Substitutions in an antibody Fv against a bacterial sterol-binding protein

The target is a sterol-binding protein from Alphaproteobacteria, possibly a single domain of it. The site is mostly helices and loops, with a few strand residues, and mixes hydrophobic side chains with charged ones.

Target sequence: MTSDALAQVTAGLKDAVGEDCGLGAVVKFDFGSEGVVVIDATAVPNIVDNEDRPAQCTLKQSIADFAAMSEGTLGAAQAMMTGRLKIEGDMGLAMRIDGALSRGR

Starting Fv: VH: QVQLVQSGAEVKKPGASVKVSCKASGYNFLFRSINWVRQAPRQGLEWMGMISGSGRTTRYAQKFKDRVTMTRDTSTSTVYMELSSLRSEDTAVYYCARLVRFLFENYFDYWGQGTLVTVSS VL: DIVMTQTPLSLSVTPGQPASISCRSSESLVSIYGANQLYWYLHKPGQPPQLLIYLASNRESGVPDRFSGSGSGTDFTLKISRVEAEDVGVYYCMQANLDSVTFGGGTKVEIK

Predicted starting complex, target first:
Amino acid sequence: MTSDALAQVTAGLKDAVGEDCGLGAVVKFDFGSEGVVVIDATAVPNIVDNEDRPAQCTLKQSIADFAAMSEGTLGAAQAMMTGRLKIEGDMGLAMRIDGALSRGR
Amino acid sequence: QVQLVQSGAEVKKPGASVKVSCKASGYNFLFRSINWVRQAPRQGLEWMGMISGSGRTTRYAQKFKDRVTMTRDTSTSTVYMELSSLRSEDTAVYYCARLVRFLFENYFDYWGQGTLVTVSS
Amino acid sequence: DIVMTQTPLSLSVTPGQPASISCRSSESLVSIYGANQLYWYLHKPGQPPQLLIYLASNRESGVPDRFSGSGSGTDFTLKISRVEAEDVGVYYCMQANLDSVTFGGGTKVEIK
Repeated sequence: MTSDALAQVTAGLKDAVGEDCGLGAVVKFDFGSEGVVVIDATAVPNIVDNEDRPAQCTLKQSIADFAAMSEGTLGAAQAMMTGRLKIEGDMGLAMRIDGALSRGR
Repeated sequence: QVQLVQSGAEVKKPGASVKVSCKASGYNFLFRSINWVRQAPRQGLEWMGMISGSGRTTRYAQKFKDRVTMTRDTSTSTVYMELSSLRSEDTAVYYCARLVRFLFENYFDYWGQGTLVTVSS
Repeated sequence: DIVMTQTPLSLSVTPGQPASISCRSSESLVSIYGANQLYWYLHKPGQPPQLLIYLASNRESGVPDRFSGSGSGTDFTLKISRVEAEDVGVYYCMQANLDSVTFGGGTKVEIK
């Protein structure tokens, strides 16, 4: 059963990805006990779901911190220095996520 | 598809206020801020401030801090920018723009069409 | 606030000739991962601004390869290898942090 907060984030990421966000890779938002959102952009249409599986880049944070970063009230550098965001895997891919989720379709 | 549609042109007298609207569509979520940027004749682009998607956070450029108010109507997905105590120097095209800000990128991906506000005696 | 200084204020360019625009920031724009968080916009009359270059050197989709961005830290350059009539407008560098958004003063590019 997906929480209301996770469902909201999932719906928003589906909307942001559209048909093809252009990443060409698998990216995971790992919210710990709150669940995951996986974006599989290796094929078109891209798939966004909550089934945990390996990704080329994983962003670990709380849903609350994800929302704060999206609103511009928490910076990525601050979040990483304080342990509120951890990025694992392909860092080049991580640097492209914001643009891809906005410039997709 | 993301769209930002602004209210129409306005003509105001010095000392009045103007309230420009920006209706967002084509995205239904996440805490993406709407920012306001203006351009006066023969001037550059000038950031005025932002309101978060939730409406809980506003930030205003120091130049406008005492005269600008940004608000949101969630039921109509509309953001408002109100500028008071207008002067002739406030004659400009006012744009709303959506800011992308997750991790490392901070840029405007979608812009409204612009609203001309003319302040003249 | 971060101050963004652009030079020159204007360029009058013969068609087909190169153009170069400089942007300097008062603080480093390099992220902890080495990304230069600097953006270039083109503002044409009657249109909203359009993104050309993101992260200092990457062309936005649909932007011709005659546009290139370079630089790091506090010093950045936008180059147009062969200026065409459609390139006329005002170019701005931009950064955004948590507190504010700052544009350079703009560089007007005209065809001579």

Numbering runs sequentially along each chain, not by an antibody scheme. At the start, VH Phe102, Leu103 and Phe104 in CDR-H3 lie against target Leu59, Phe66, Ala94, Met95, Ile97 and Asp98. CDR-H1 and CDR-H2 sit around target Ser70 to Thr73, while CDR-L1 meets target Ala77 and Met80. All structures and outcomes here come from comparing computed models, and none is measured. Each variant is built on the baseline, the best design up to that point.

The variant with VH Phe31→Ile, VH Val100→Thr and VL Tyr33→Trp shows no predicted gain or loss. In CDR-H1, VH Phe31 rests on target Ala67 and Ser70, whereas isoleucine only grazes the surface. VH Thr100 keeps valine's contact with target Ser102, and the ring at VL 33 moves from target Met80 and Met91 to Ala76 and Ala77. The effects may be small or may cancel, and the baseline stands.

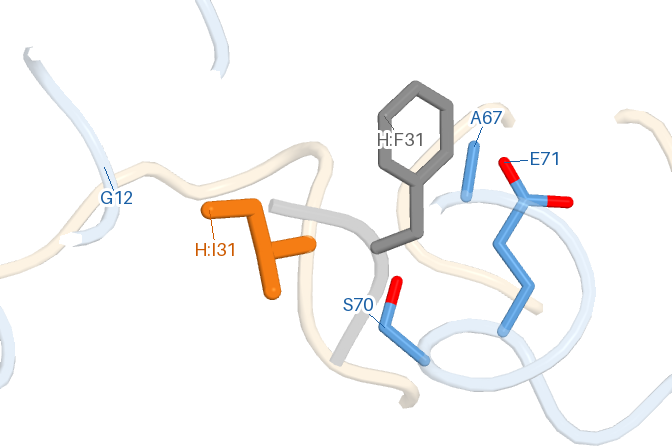
VH Phe31→Ile, with the old side chain gray, the new one orange, and target Gly12, Ala67, Ser70 and Glu71 blue. Throughout, dashed lines are the polar contacts of just the one model drawn; only those that persist from model to model count as bonds in the text.

With VL Tyr33→Phe, predicted affinity is higher than the baseline's. Both rings lie against target Met80 and Met91, so the contacts offer no explanation, though these nonpolar methionines may prefer a ring without a hydroxyl. The substitution is carried forward.

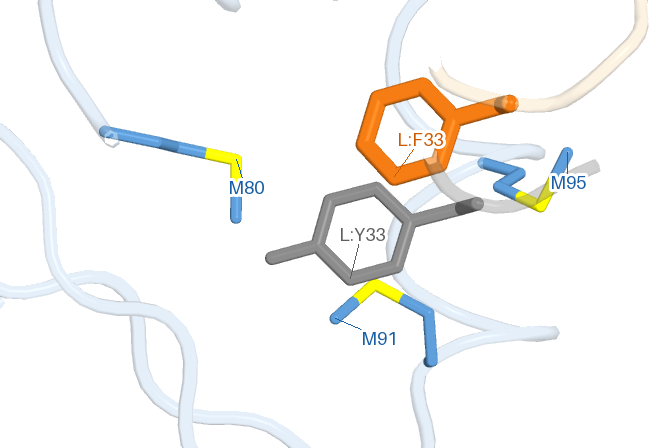
VL Tyr33→Phe beside target Met80, Met91 and Met95.

Together, VH Ser33→Ala, Val100→Pro and Arg101→His make modelled binding weaker, and are dropped. Alanine lacks the hydroxyl that hydrogen-bonds VH Ser33 to the backbone of target Glu71. Proline still meets target Ser102, while histidine contacts target Ser70 instead of Gly72. VH Phe102 also loses target Phe29 and Met69, which suggests a shifted CDR-H3, but no one substitution can be blamed.

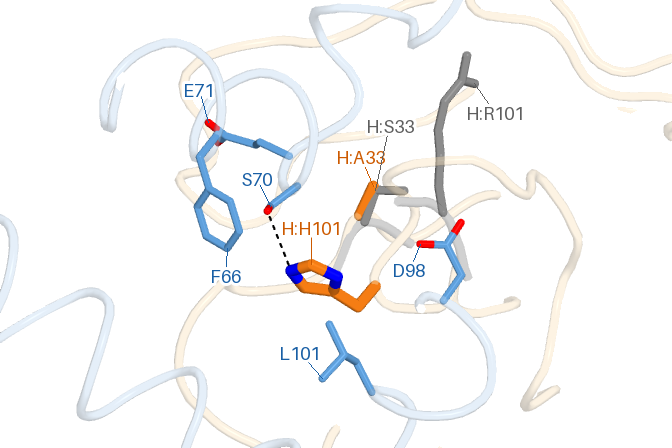
VH Arg101→His and Ser33→Ala near target Ser70, Glu71 and Asp98, with the old binder laid onto the new pose.

For VH Arg32→His, VH Glu105→Arg and VL Ile32→Leu, the prediction is a steep decline from the baseline. VH Glu105, in CDR-H3, had rested against target Asp98 and formed a backbone hydrogen bond with it. VL Ile32 had covered target Ala77, and VH Arg32 was peripheral. The variant cannot be placed reliably on the target, leaving no new contacts to read.

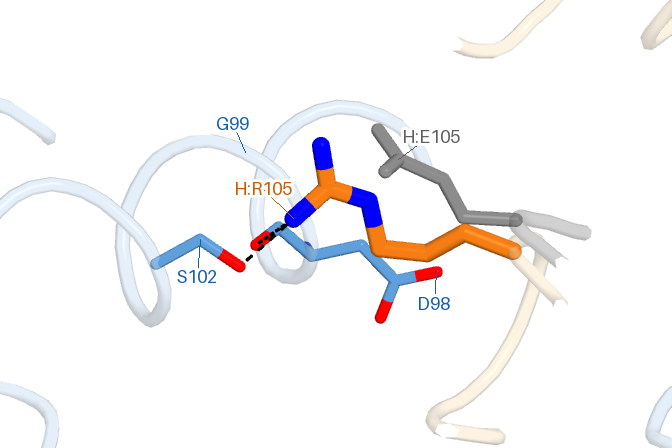
VH Glu105→Arg with target Asp98, Gly99 and Ser102.

VH Glu105→Lys alone greatly weakens predicted binding. The glutamate's contacts with target Asp98 give way to an uncertain binding mode. One might expect lysine to suit a neighboring aspartate, so simple charge pairing does not explain the result on this baseline.

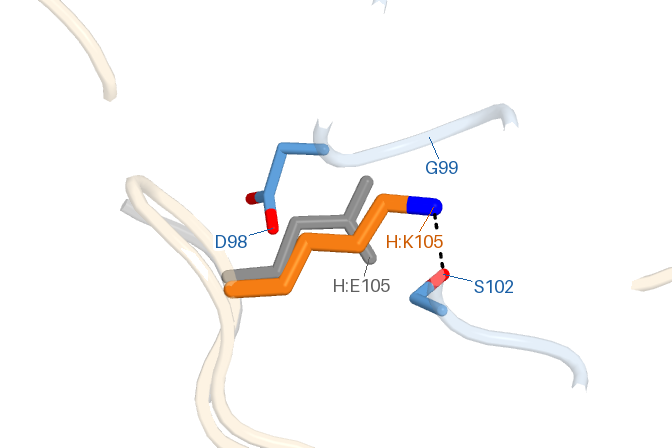
VH Glu105→Lys with target Asp98, Gly99 and Ser102.

The variant with VH Phe31→Trp, Leu103→Val and Asp109→Gly is predicted to bind far worse and is discarded. In the baseline, VH Phe31 nestles against target Gln8, Val9, Phe66 and Ala67, the VH Leu103 backbone bonds to target Asp98, and VH Asp109 only brushes target Ser102. A bulkier ring or a looser CDR-H3 could be responsible, but there is no dependable complex to inspect.

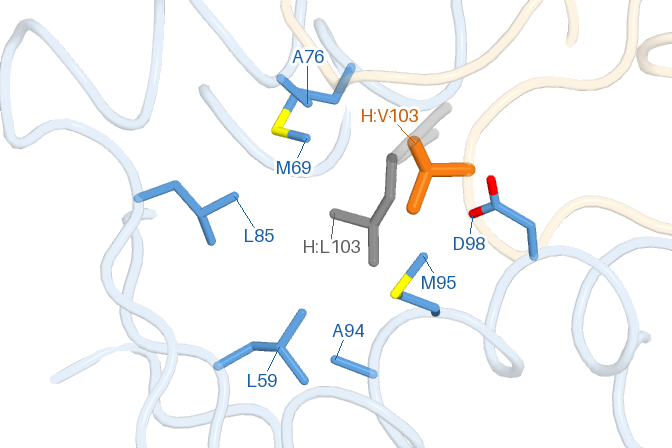
VH Leu103→Val laid onto the earlier design's pose, among target Leu59, Met69, Leu85, Met95 and Asp98.

With VH Ser54→Tyr, computed affinity stays about the same. This CDR-H2 position keeps its backbone hydrogen bond to target Glu71, and the ring adds contact with target Ala67. A backbone bond to that glutamate appears at VH Gly55 as another disappears at VH Phe31, perhaps an even trade. Serine stays.

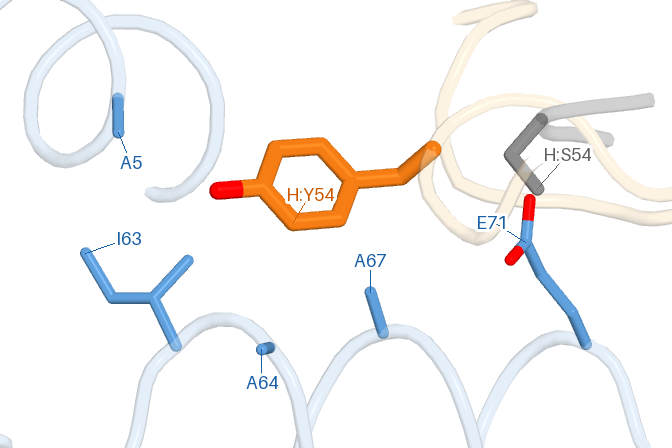
VH Ser54→Tyr near target Ala64, Ala67 and Glu71.

Combining VH Leu99→Asn, Glu105→Arg and Tyr107→Met makes predicted binding much weaker. Of these CDR-H3 residues, only Glu105 had a firm contact, with target Asp98. The other two hardly reached the target, though they may support the loop. No trustworthy arrangement emerges, and the effects cannot be separated.

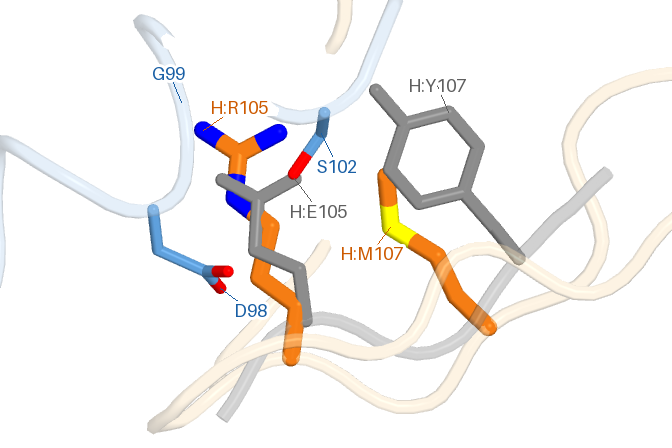
VH Glu105→Arg and Tyr107→Met with target Asp98, Gly99 and Ser102.

For VH Leu30→Phe, Ser33→Ala and Glu105→Pro, expected affinity falls far below the baseline. VH Leu30 was marginal, but alanine removes the hydroxyl that bonded to target Glu71, and proline has no backbone NH to offer target Asp98. Either loss might matter, although the modelled complex is too uncertain to show it.

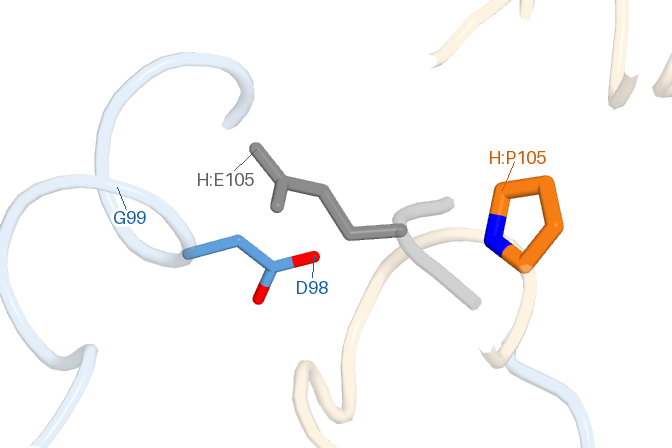
VH Glu105→Pro beside target Asp98 and Gly99.

VL Ile32→Thr leaves predicted binding essentially unchanged and is not kept. Both side chains touch target Ala77, so this CDR-L1 contact seems to tolerate a smaller, more polar branched residue.

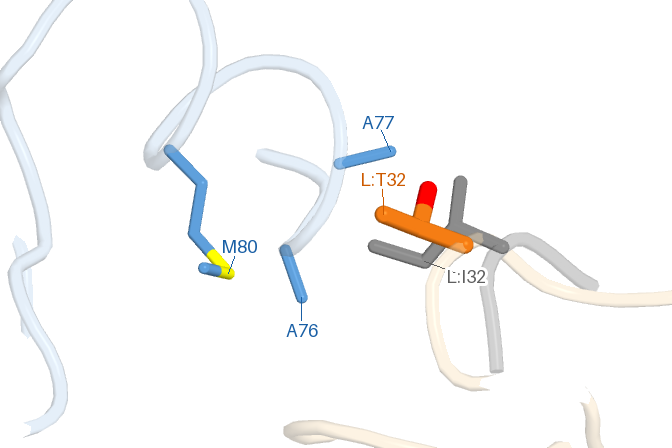
VL Ile32→Thr beside target Ala76, Ala77 and Met80.

The VH Leu30→Phe variant comes out about level in the prediction, and the baseline holds. Leucine skims target Gln8 and Glu71, and phenylalanine skims Ala67 and Glu71. Some contacts rearrange elsewhere, but the larger side chain apparently finds little to bury itself against.

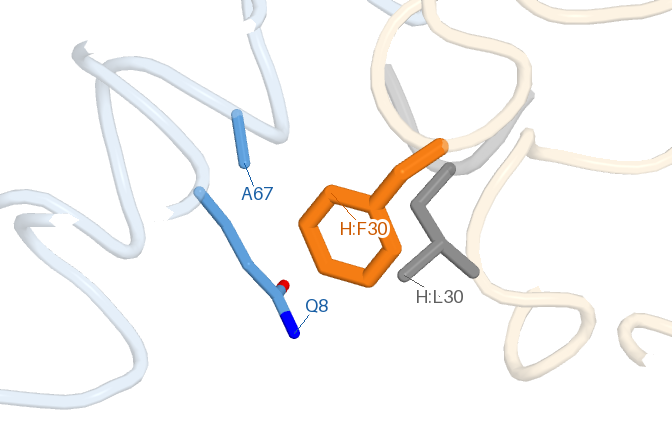
VH Leu30→Phe near target Gln8 and Ala67.

With VH Ser33→Lys, modelled affinity is lower than the baseline's. Lysine still lies against target Glu71 but loses serine's hydrogen bond to its backbone, and contacts gained elsewhere do not compensate. A small hydroxyl probably suits this spot, consistent with both alanine-containing variants, and serine is retained.

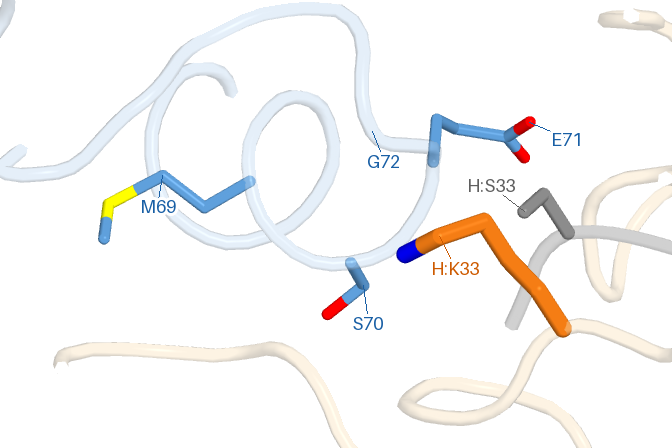
VH Ser33→Lys with target Met69, Ser70, Glu71 and Gly72.

VH Phe31→Arg makes computed binding far weaker. The phenyl ring had covered a largely nonpolar patch of target Gln8, Val9, Phe66 and Ala67, whereas the arginine variant finds no convincing placement. Since isoleucine was tolerated in a combination, the likely trouble is putting a charge on that patch.

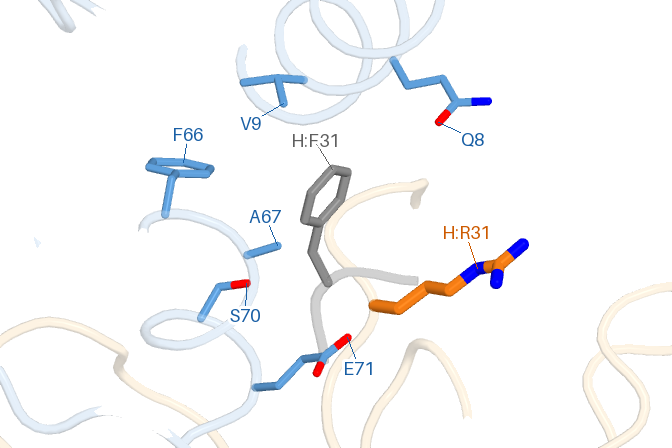
VH Phe31→Arg among target Gln8, Val9, Phe66 and Ala67.

For VH Arg32→Lys, VL Ser31→Asp and VL Ala35→Phe, the prediction is an improvement, and all three enter the baseline. VH Lys32 gives up arginine's glancing contacts, and VL 31 has no consistent contact before or after. VL Phe35 reaches target Met95, which alanine did not, and VL Phe33 adds target Ala77. The new aromatic contact with methionine is a plausible cause, but it is not tested alone.

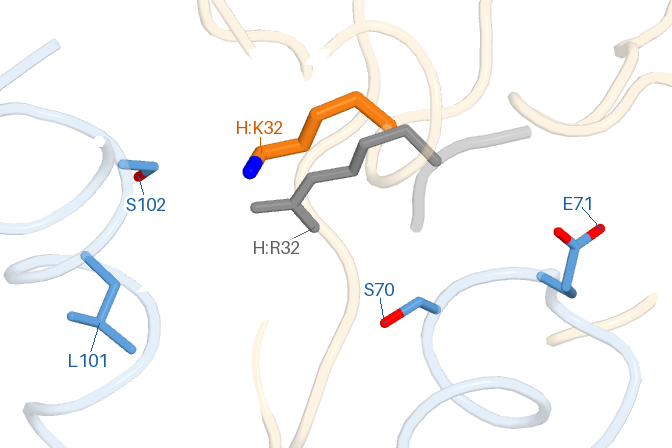
VH Arg32→Lys with target Ser70, Glu71, Leu101 and Ser102.

VH Phe102→Trp weakens predicted binding. Tryptophan keeps phenylalanine's contacts with target Phe29, Leu59, Phe66 and Met69 and adds Asp98. However, VH Leu103 comes off target Leu59, VH Glu105 stops leaning on target Asp98, and VH Tyr107 loses a hydrogen bond to target Ser102. The larger ring seems to fit at its neighbors' expense, so phenylalanine stays.

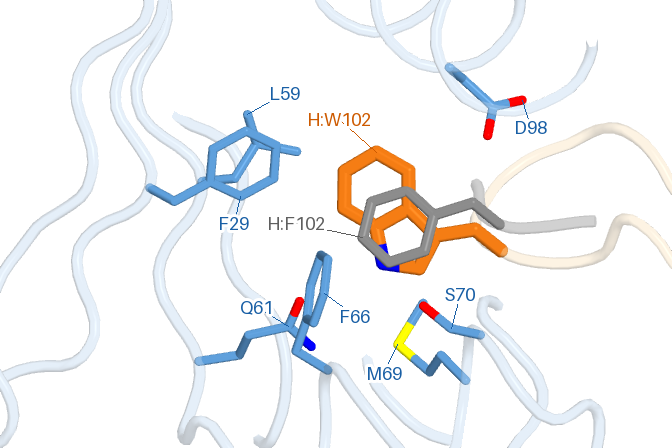
VH Phe102→Trp among target Phe29, Leu59, Phe66, Met69 and Asp98.

The VH Arg59→Tyr variant is predicted to bind better and becomes the baseline. This CDR-H2 arginine had hydrogen-bonded to the backbone of target Gly72, while tyrosine only just reaches Gly72 and Thr73. VH Tyr107 also loses its bond to target Ser102. The contacts do not account for the gain.

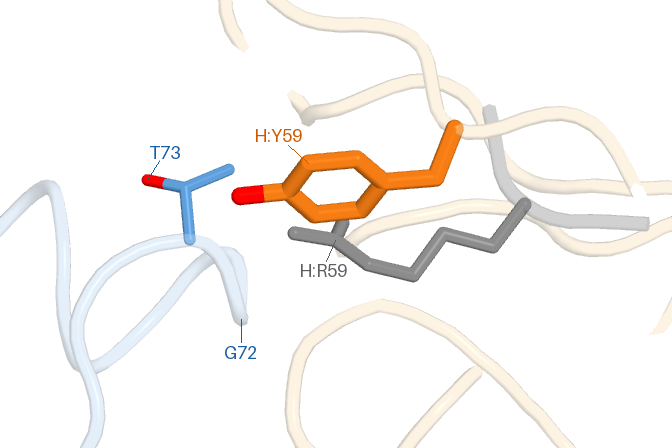
VH Arg59→Tyr beside target Gly72 and Thr73.

With VH Ser52→Tyr, Tyr59→Arg and Glu105→Lys, predicted affinity is higher, and the set is carried forward. VH Tyr52 gives up serine's hydrogen bond to target Glu71 but lies across both Glu71 and Gly72, and the restored VH Arg59 bonds to that glycine again. VH Lys105 still touches target Asp98, removing a close pairing of negative charges at the cost of the backbone bond and a salt bridge to target Arg103. VH Leu30 and Phe31 gain target Leu13 and Met69, respectively. The same lysine was very damaging alone on an earlier baseline, so either its surroundings now accommodate it or the accompanying changes outweigh it.

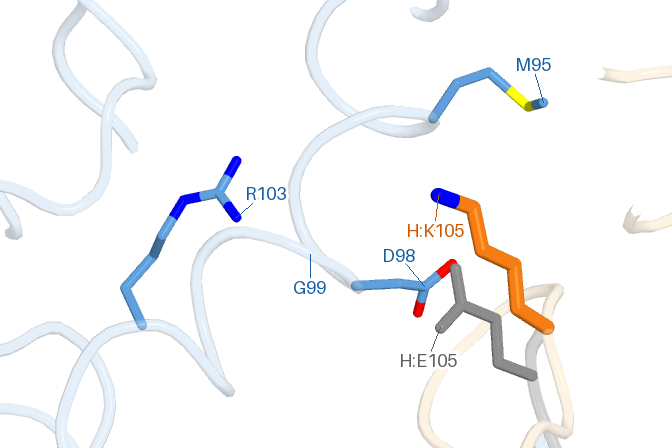
VH Glu105→Lys with target Met95, Asp98, Gly99 and Arg103.

VH Tyr52→His makes modelled binding much weaker and is dropped. Tyrosine had covered target Glu71 and Gly72, and with histidine the Fv has no well-defined position. The smaller, more polar ring may fit poorly, but serine served in earlier baselines, so size alone is no explanation.

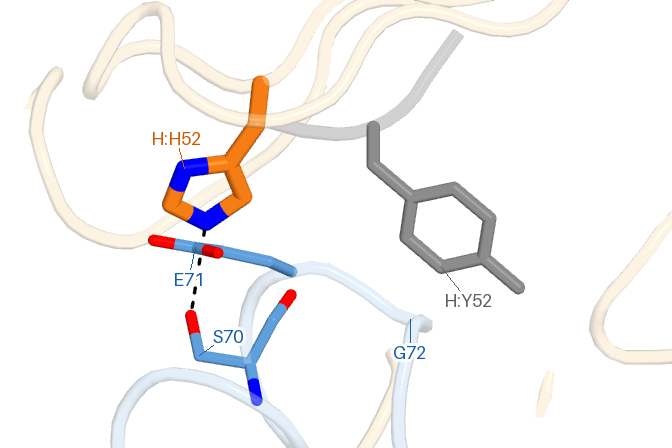
VH Tyr52→His beside target Ser70, Glu71 and Gly72.

The best design overall carries VH Arg32→Lys, Ser52→Tyr and Glu105→Lys, with VL Ser31→Asp, Tyr33→Phe and Ala35→Phe. It is predicted to bind far better than the starting Fv, and its interface is modelled with confidence.

Final Fv: VH: QVQLVQSGAEVKKPGASVKVSCKASGYNFLFKSINWVRQAPRQGLEWMGMIYGSGRTTRYAQKFKDRVTMTRDTSTSTVYMELSSLRSEDTAVYYCARLVRFLFKNYFDYWGQGTLVTVSS VL: DIVMTQTPLSLSVTPGQPASISCRSSESLVDIFGFNQLYWYLHKPGQPPQLLIYLASNRESGVPDRFSGSGSGTDFTLKISRVEAEDVGVYYCMQANLDSVTFGGGTKVEIK

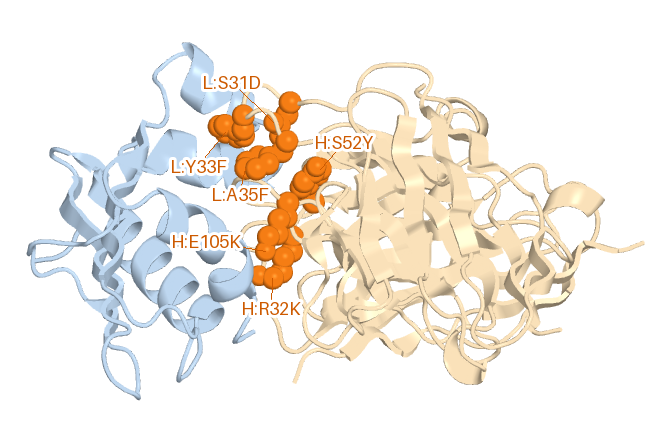
The whole final complex, with the target pale blue, the binder pale orange and side chains that differ from the start as orange spheres.

The predictions favor a binder built around a hydrophobic CDR-H3 tip. VH Phe102 sits among target Phe29, Leu59, Met69, Ile97 and Leu101, VH Leu103 meets target Leu59 and Ile87, and VH Phe104 covers target Ala94 and Met95. The backbones of VH 103 and 104 also hydrogen-bond to target Asp98. Flanking this tip, the models favor nonpolar surface: VH Phe31 against target Phe66 and Met69, and phenylalanine over tyrosine at VL 33 near target Met80. VL Phe35 on target Met95 may help too, though it arrives only in a combination.

Around target Glu71 and Gly72, the favored residues are serine at VH 33 and, in the final setting, tyrosine at VH 52. VH 59 can be arginine or tyrosine, and VH 30, VH 54 and VL 32 tolerate the single substitutions tried without benefiting.

The predictions argue against arginine at VH 31, lysine at VH 33, histidine at VH 52 and tryptophan at VH 102. VH 105 calls for particular care: every variant replacing its glutamate fares far worse except the combination that gives the final design, so lysine there is supported only alongside that design's other residues.